# A helical minibinder on a glycerophosphodiester phosphodiesterase

The starting design is a 69-residue minibinder that rests its second and third helices against a glycerophosphodiester phosphodiesterase from Bacteroidales. All structures and effects on binding described here come from computation, not experiment.

Target sequence: MGKHEDKLWLHRCNSMEKLREKIEDYPNVEIDVVYRDNGIFDVTHDADTTFKLPLDSFFNYMSKSDGHMWLDVKNLNGGNADEMLDDLDSLTSEYGIEKGQLIVESRDWRSLDAFTDEGYYTSMYVDFPKPSKLDEEEIDSCMDYLNMVARTGNVRALSFPGWWYDDVSENVDADIDLLTWKHRTTQLELVCLPEGREMLDDERLKVVLVKSKGDFHR

Starting binder sequence: LSPELRELADRVREIVDEESDEDRIIDRIDDLGEELRRRYGSITLKQFIDVAAAVVAEHRAANAARANR

A model of the two together, with the target as the first chain:
Amino acid sequence: MGKHEDKLWLHRCNSMEKLREKIEDYPNVEIDVVYRDNGIFDVTHDADTTFKLPLDSFFNYMSKSDGHMWLDVKNLNGGNADEMLDDLDSLTSEYGIEKGQLIVESRDWRSLDAFTDEGYYTSMYVDFPKPSKLDEEEIDSCMDYLNMVARTGNVRALSFPGWWYDDVSENVDADIDLLTWKHRTTQLELVCLPEGREMLDDERLKVVLVKSKGDFHR
Amino acid sequence: LSPELRELADRVREIVDEESDEDRIIDRIDDLGEELRRRYGSITLKQFIDVAAAVVAEHRAANAARANR
């Protein structure tokens, strides 16, 4: 019961208002960021939208606590990786954020290698179609791909939607951490139901993103 | 348990005794937690989850024992 709370991080904490409101209940949060041409990490889920909210505000607030931040970096690629890494290093140094307080997630697992080499905890965002849309041979190919990525050492973790957990936990046998989320799932649902408890007991699964009550509408 | 947490436990027990649908049980317990935490500022999220989970587990164990007799 008690150790499972350390795995439950707040999903989609994309405003300072939500951070301030929820920090006492959820000291570890996930934040969506888009790296902009001016070197700012813009806190937003979608690249075509801005709330003019720099990640700086989150780092400034979290420098006063030991809370962890999972950064879902939407637009990492080979063209911006070096600049982004330099800017992230500068930002962490400026606010006294330890690299161990961050998860750096991206779809571009090859570009994440530079972040891993710099000492960041990195995760590949697994961007497969739902298993229900794939046949068994396609699912096997997806698992083979994840095993290949895991064995490169380019990233420390794989992060994926909860509907992939059963297949990944059973078929990815490389030494790699697992991170996941479940849509519309609160902490209570995971802790109270046998399927959620089994998932939380998995030692490879380090984080599960959850919604707080009142954040869910779907 | 404090009086506030005893009230929580008692009301969670009522919910699990009345409802058979897990989704409705979870929704009602979540709503109760929000209500009681608003009313009693002293109930932390951790305390709410621990008490609710213990009551649900107790209820499941009791049902399993009856089914085996």
């Amino acid at each position: 019961m008690g150790k499972h709370e350390d795995k439950l991080w707040l999903h989609r904490c994309n405003s300072m208002e939500k951070l301030r409101e929820k920090i006492e209940d959820y000291p570890n949060v996930e934040i969506d960021v888009v790296y902009r041409d001016n070197g700012i990490f813009d806190v937003t889920h979608d690249a075509d939208t801005t709330f003019k909210l720099p990640l700086d505000s989150f780092f400034n607030y979290m420098s006063k606590s030991d809370g962890h931040m999972w950064l879902d970096v939407k637009n990492l690629n080979g063209g911006n990786a070096d600049e982004m890494l330099d800017d992230l290093d500068s930002l962490t140094s400026e606010y006294g954020i330890e690299k161990g307080q961050l998860i750096v997630e991206s779809r571009d697992w090859r570009s994440l290698d530079a972040f891993t080499d710099e000492g960041y905890y990195t995760s590949m965002y697994v961007d497969f179609p739902k298993p229900s849309k794939l046949d068994e041979e396609e699912i096997d190919s997806c698992m083979d791909y994840l095993n290949m990525v895991a064995r490169t050492g380019n990233v420390r973790a794989l992060s994926f939607p909860g509907w992939w957990y059963d297949d990944v936990s059973e078929n990815v046998d490389a030494d790699i951490d697992l991170l996941t989320w479940k849509h519309r799932t609160t902490q209570l649902e995971l802790v109270c139901l046998p399927e959620g408890r089994e998932m939380l007991d998995d030692e490879r699964l380090k984080v599960v993103l959850v919604k707080s009550k009142g954040d869910f509408h779907r | 348990l404090s009086p506030e947490l005893r009230e929580l436990a008692d009301r969670v027990r009522e919910i699990v005794d009345e409802e058979s649908d897990e989704d409705r049980i979870i929704d009602r317990i979540d709503d109760l937690g929000e209500e009681l935490r608003r009313r009693y500022g002293s109930i932390t999220l951790k305390q709410f989850i621990d008490v609710a989970a213990a009551v649900v587990a107790e209820h499941r164990a009791a049902n399993a024992a009856r089914a085996n007799r």

The binder's I26, I29, F48 and I49 gather around the target's L188, while its L45 lies against the target's D25 and Y26. Salt bridges join binder D31, R37 and K46 to target K213, D25 and E5, respectively. Binder D30 hydrogen-bonds to the target's T186, and binder R60 to the backbone of its C192.

Each mutant is made from the current lead, initially this design, and compared with it. Edited residues always belong to the binder.

## The nonpolar contacts and their charged neighbours

The first mutant is L45S/F48P/R60L. L45 touches the target's D25 and Y26, F48 meets L188, and R60 bonds to the C192 backbone beside L193 and P194. With these edits, the binder is predicted to hold the target less firmly, and they are dropped. No reliable bound arrangement emerges. Serine offers little nonpolar surface, proline disrupts helices and leucine has no side-chain hydrogen-bond donor, so any of them could be responsible.

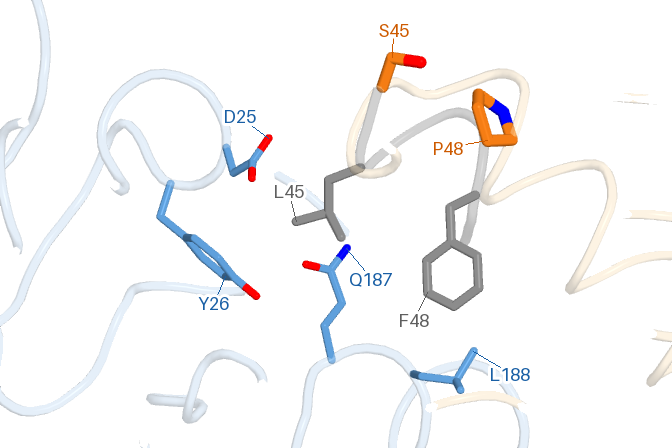
L45S and F48P, laid onto the earlier design's pose near D25, Y26, Q187 and L188, with old side chains gray, new ones orange and target residues blue. These views use one predicted model apiece and draw its polar contacts as dashes; some don't hold up in repeat predictions, and the text doesn't count them.

In D27S/K46D/I49F, D27 starts out grazing the target's K213, K46 pairs with E5, and I49 rests on Q187, L188 and V191. The combination seems to hurt predicted binding and is discarded. Its placement on the target is uncertain. Aspartate could repel E5 and phenylalanine could crowd the surface near L188, but the effects cannot be separated.

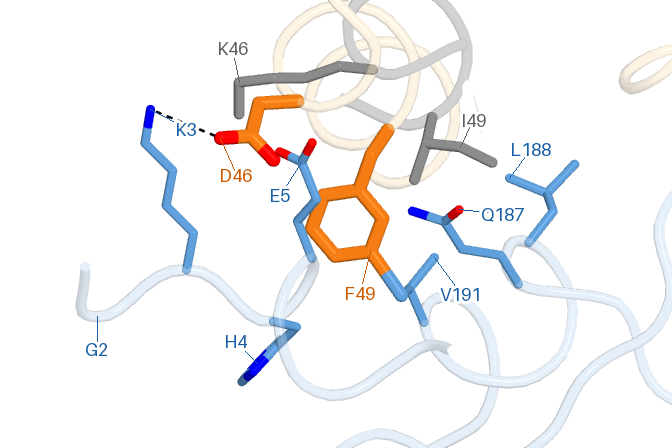
I49F and K46D with target residues including E5, Q187, L188 and V191.

I26V shortens a side chain that lies against the target's L188 and E189. Predicted binding with I26V worsens, so isoleucine stays. The mutant has no dependable docked position. Valine is only one carbon smaller, which suggests that this site needs the full reach of isoleucine.

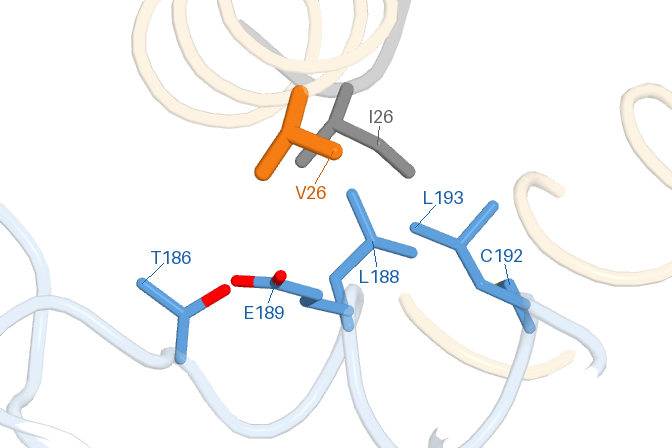
I26V near the target's T186, L188, E189, C192 and L193.

## The margins of the interface

N63Q lengthens a helix 3 residue that has no steady contact with the target. When N63Q is introduced, the modelled complex is about as tight as before, and the edit is not retained. Glutamine also stays clear of the target, although binder K46 now rests against E5. Exchanging similar amides away from the interface plausibly changes little.

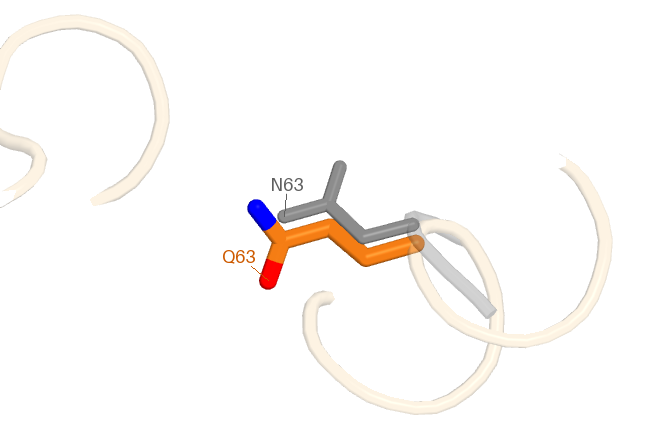
N63Q, with no target residue close enough to draw.

D23L replaces a helix 2 aspartate that likewise makes no lasting contact. With D23L, the binder is predicted to hold the target far more firmly, and this mutant becomes the current lead. L23 only brushes the target's E189 and L193, but binder D27 gains a salt bridge to K213 and D30 settles against T186. Removing a negative charge near E189 may relieve repulsion and let the helix seat better, while leucine offers L193 a compatible nonpolar neighbour.

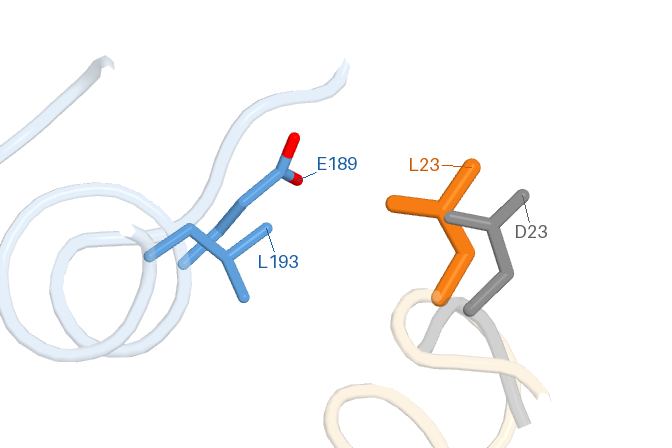
D23L beside the target's E189 and L193.

E34V/R39K/H59F alters one residue that touches the target's K213, E34, and two without steady contacts. Together the edits seem to help predicted binding, and all three are carried forward. V34 still lies against K213, where it could suit the lysine's hydrocarbon stem, while K39 and F59 remain out of contact. The contacts do not explain the gain, and no single edit can be credited.

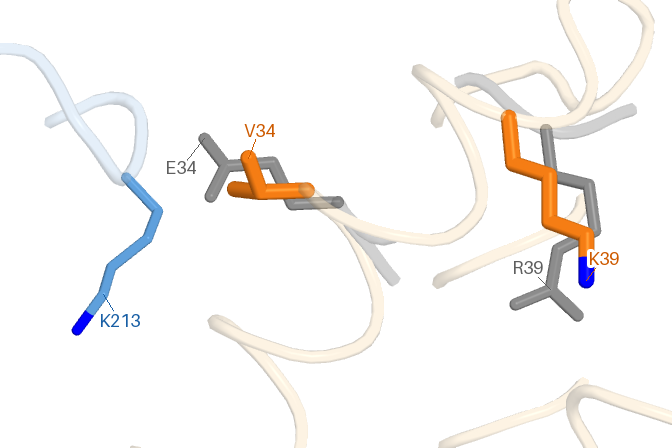
E34V and R39K, with the target's K213.

## Helix 3, from Y26 to C192

L45F/F48Y/I49V changes L45, which lies on the target's D25 and Y26, F48, now only skimming L188, and I49, which meets Q187, L188 and V191. Predicted binding with this trio worsens sharply, and the current lead stands. No convincing complex is found. A larger ring at 45, an added hydroxyl at 48 and a shorter branch at 49 may together spoil the fit.

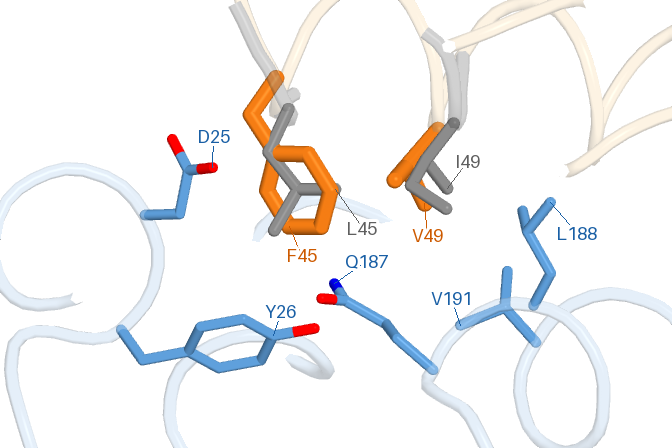
L45F and I49V near the target's D25, Y26, Q187, L188 and V191.

L45A trims the leucine beside D25 and Y26 to a methyl group. When L45A is introduced, the complex is predicted to be much weaker, so leucine is kept. The binder no longer finds a well-defined position. Alanine probably cannot reach the target's tyrosine, and since this edit comes alone, it is direct evidence that position 45 matters.

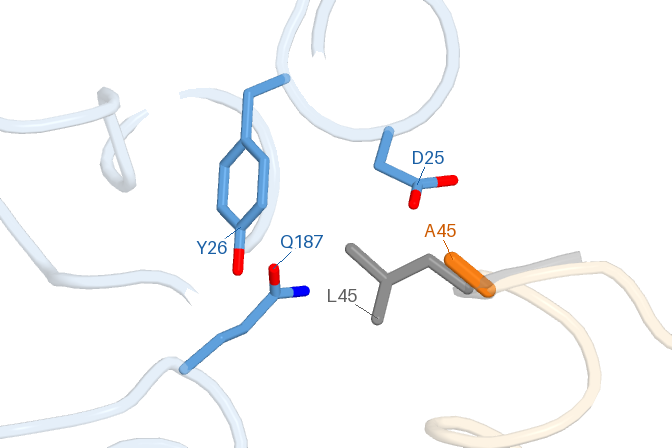
L45A with the target's D25, Y26 and Q187.

R37W/L45A/R60A combines that truncation with changes to R37, the salt-bridge partner of the target's D25, and R60, the donor to the C192 backbone. With these edits, the modelled binder holds the target far less firmly, and none is adopted. Again the bound arrangement is unresolved. L45A causes a large loss by itself, so the result says little about either arginine.

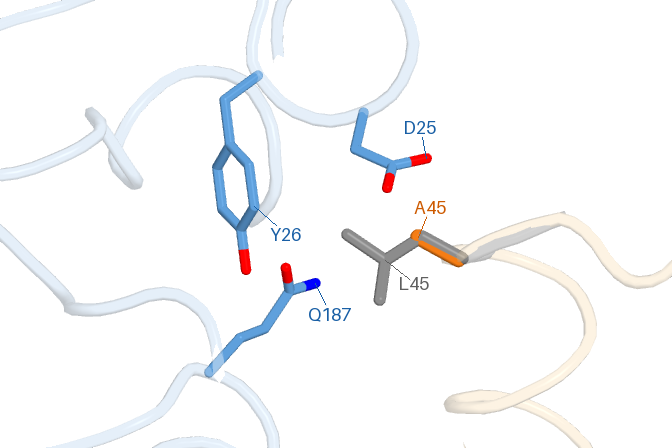
L45A, laid onto the earlier design's pose near the target's D25, Y26 and Q187.

R60Q changes only the arginine that bonds to the backbone of C192. This edit seems to help predicted binding and joins the current lead. Glutamine preserves the hydrogen bond, which a neutral amide can donate as well. Losing the positive charge may also be useful, because the target's own R197 is nearby.

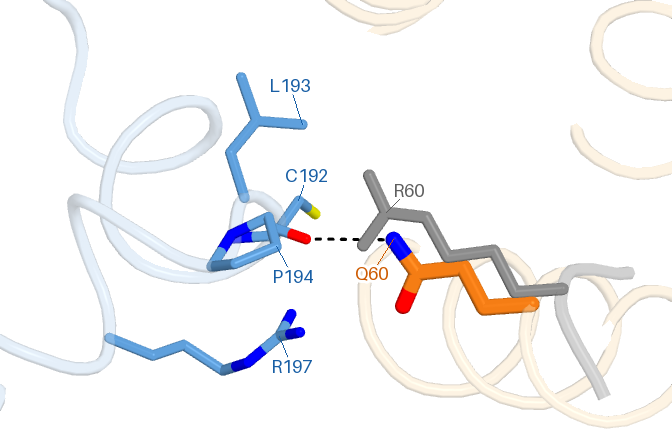
R60Q with the target's C192, L193, P194 and R197.

## Helix 1 and the surface around L188

V12A shrinks a helix 1 residue with no steady target contact. Predicted binding with V12A improves, and the mutant becomes the current lead. A12 does not touch the target either, but binder F48 and A52 now sit against L188. The effect is presumably indirect: a smaller side chain may let the binder's helices shift into a closer fit.

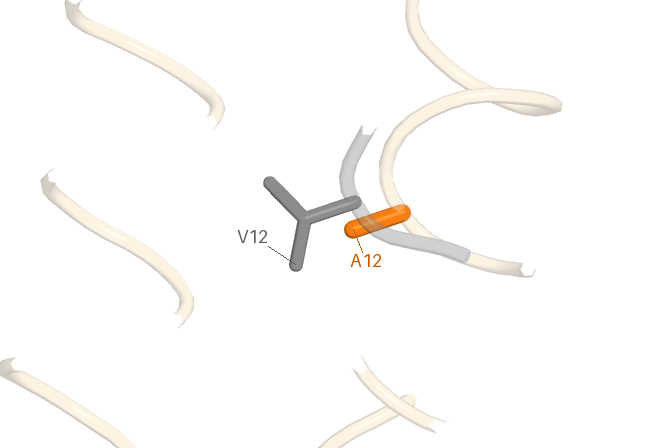
V12A, with no target residue near enough to show.

I26K puts a charge in place of the isoleucine that now touches the target's L188, E189 and L193. When I26K is introduced, the predicted complex is far weaker, and the edit is rejected. No trustworthy pose remains. Although lysine could in principle pair with E189, a charged, flexible chain is probably a poor match for the flanking leucines.

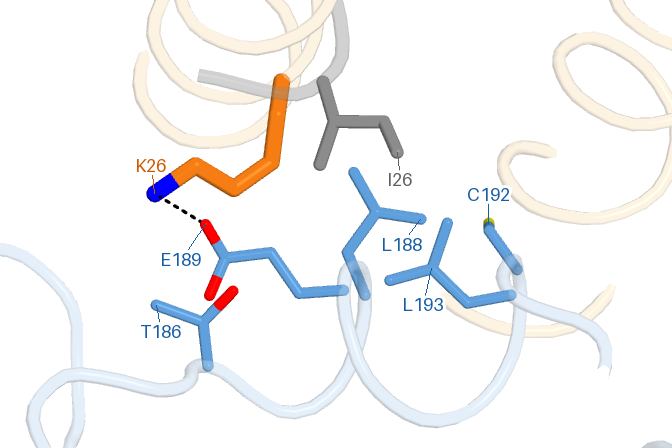
I26K among the target's T186, L188, E189, C192 and L193.

L23H/K46R/A52L involves L23, which lies against the target's E189, K46, which pairs with E5, and A52, which touches L188. With these edits, the binder is expected to hold the target much less firmly, so the current lead is unchanged. The model cannot place the mutant with confidence. Leucine may overfill the space at 52, or histidine may be too polar at 23, and even the charge-preserving K46R cannot be cleared.

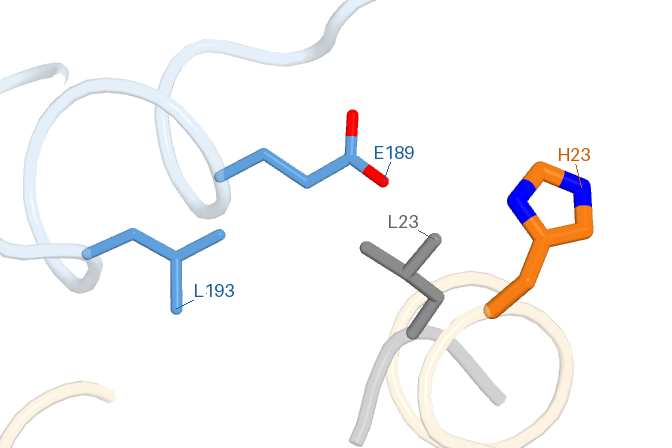
L23H beside the target's E189 and L193.

I26L keeps the size and nonpolar character of the residue against L188, E189 and L193, but moves its branch point. The edit seems to hurt predicted binding and is set aside. L26 retains those partners and also reaches C192. However, binder L23 loses E189, F48 loses L188, and the acidic D27 and D30 come close to the target's acidic E189. The altered shape appears to seat the binder less favorably.

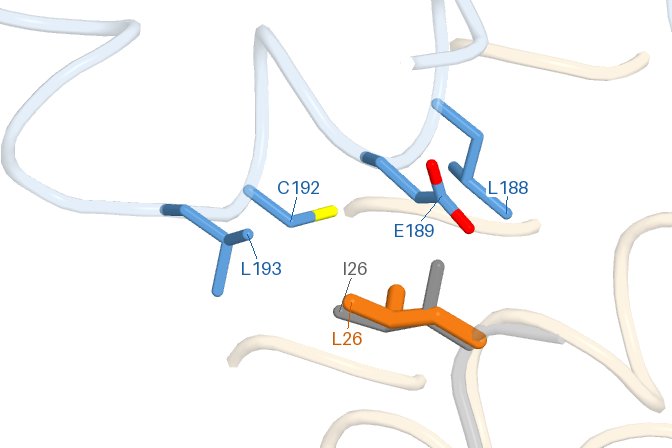
I26L with the target's L188, E189, C192 and L193.

I26W brings a large aromatic ring to the same isoleucine site among L188, E189 and L193. Predicted binding with I26W worsens greatly, and isoleucine remains. No credible binding mode is obtained, probably because tryptophan does not fit. Smaller, reshaped, charged and bulkier replacements have all fallen short, which points to a preference for isoleucine's particular shape.

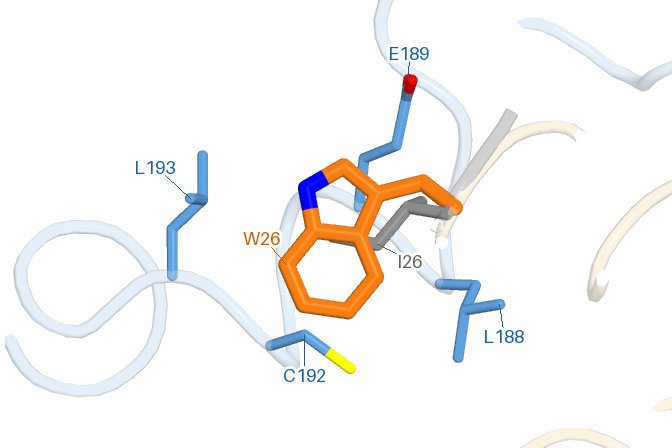
I26W near the target's L188, E189, C192 and L193.

## Beside K213 and Q187

D31Q neutralizes an aspartate that forms a salt bridge with the target's K213. When D31Q is introduced, the modelled complex is essentially no different in strength, and D31 stays. Glutamine lies against K213 without the charge pairing, and binder L23 loses touch with E189. The bridge may be dispensable because the binder's acidic D27 and D30 also attend this lysine.

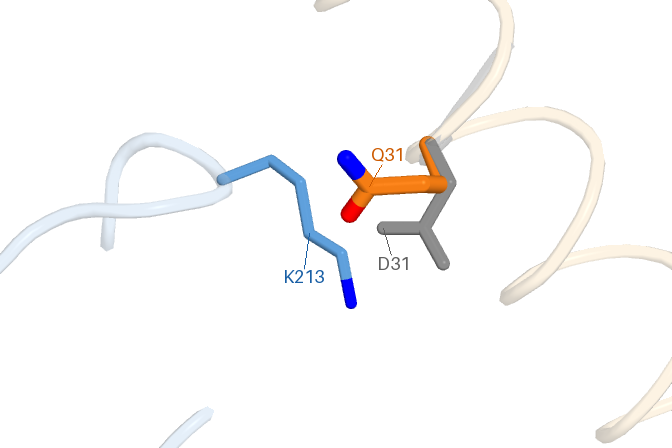
D31Q with the target's K213.

I49V shortens the isoleucine that rests on the target's Q187 and L188. With I49V, the binder is predicted to hold the target about as firmly, and the current lead is retained. V49 keeps Q187 but gives up L188, and the contact between L23 and E189 again disappears. Other binder residues may cover L188 well enough. The same substitution that is costly at 26 is thus tolerated at 49, which hints that the loss with L45F/F48Y/I49V involves the other edits.

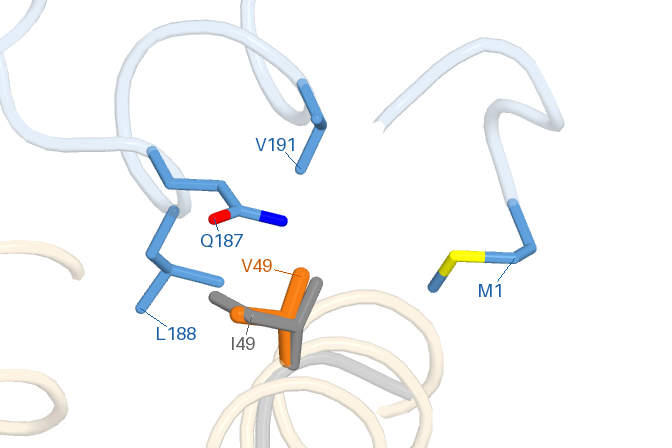
I49V near the target's M1, Q187, L188 and V191.

## What this target wants

The best design overall carries V12A/D23L/E34V/R39K/H59F/R60Q. It is predicted to bind far better than the start, with a confidently modelled interface in which binder V56 also touches C192 and Q60 also hydrogen-bonds to R197.

Final binder sequence: LSPELRELADRAREIVDEESDELRIIDRIDDLGVELRRKYGSITLKQFIDVAAAVVAEFQAANAARANR

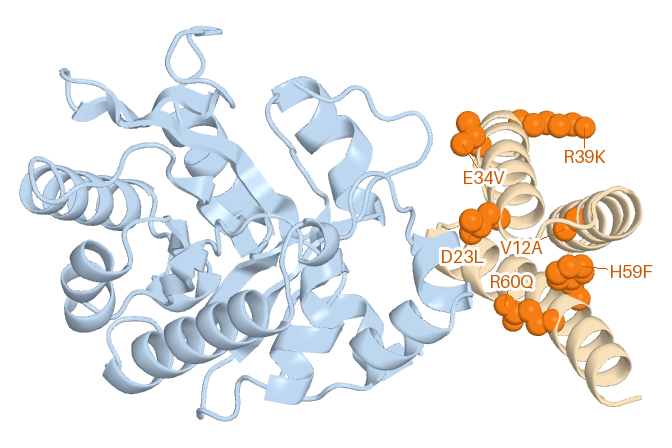
The final complex, with the target pale blue, the binder pale orange and side chains that differ from the start as orange spheres.

The predictions favor a closely fitted nonpolar surface around the target's L188, formed by binder I26, I29, F48, I49 and A52, with leucine at 45 reaching Y26. Position 26 is best served by isoleucine, whereas 49 also accepts valine. Leucine is preferred to aspartate at 23, near the target's E189, and glutamine to arginine at 60, facing C192 and R197. Alanine at 12 appears to help from behind the interface.

Around this core, the models keep binder acids at 27 and 30 near the target's K213, and bases at 37 and 46 opposite D25 and E5. None of these is tested alone, and the neighbouring charge at 31 appears optional. The predictions argue against shrinking, reshaping, charging or enlarging I26, cutting L45 back to alanine, and bringing negative charge close to E189.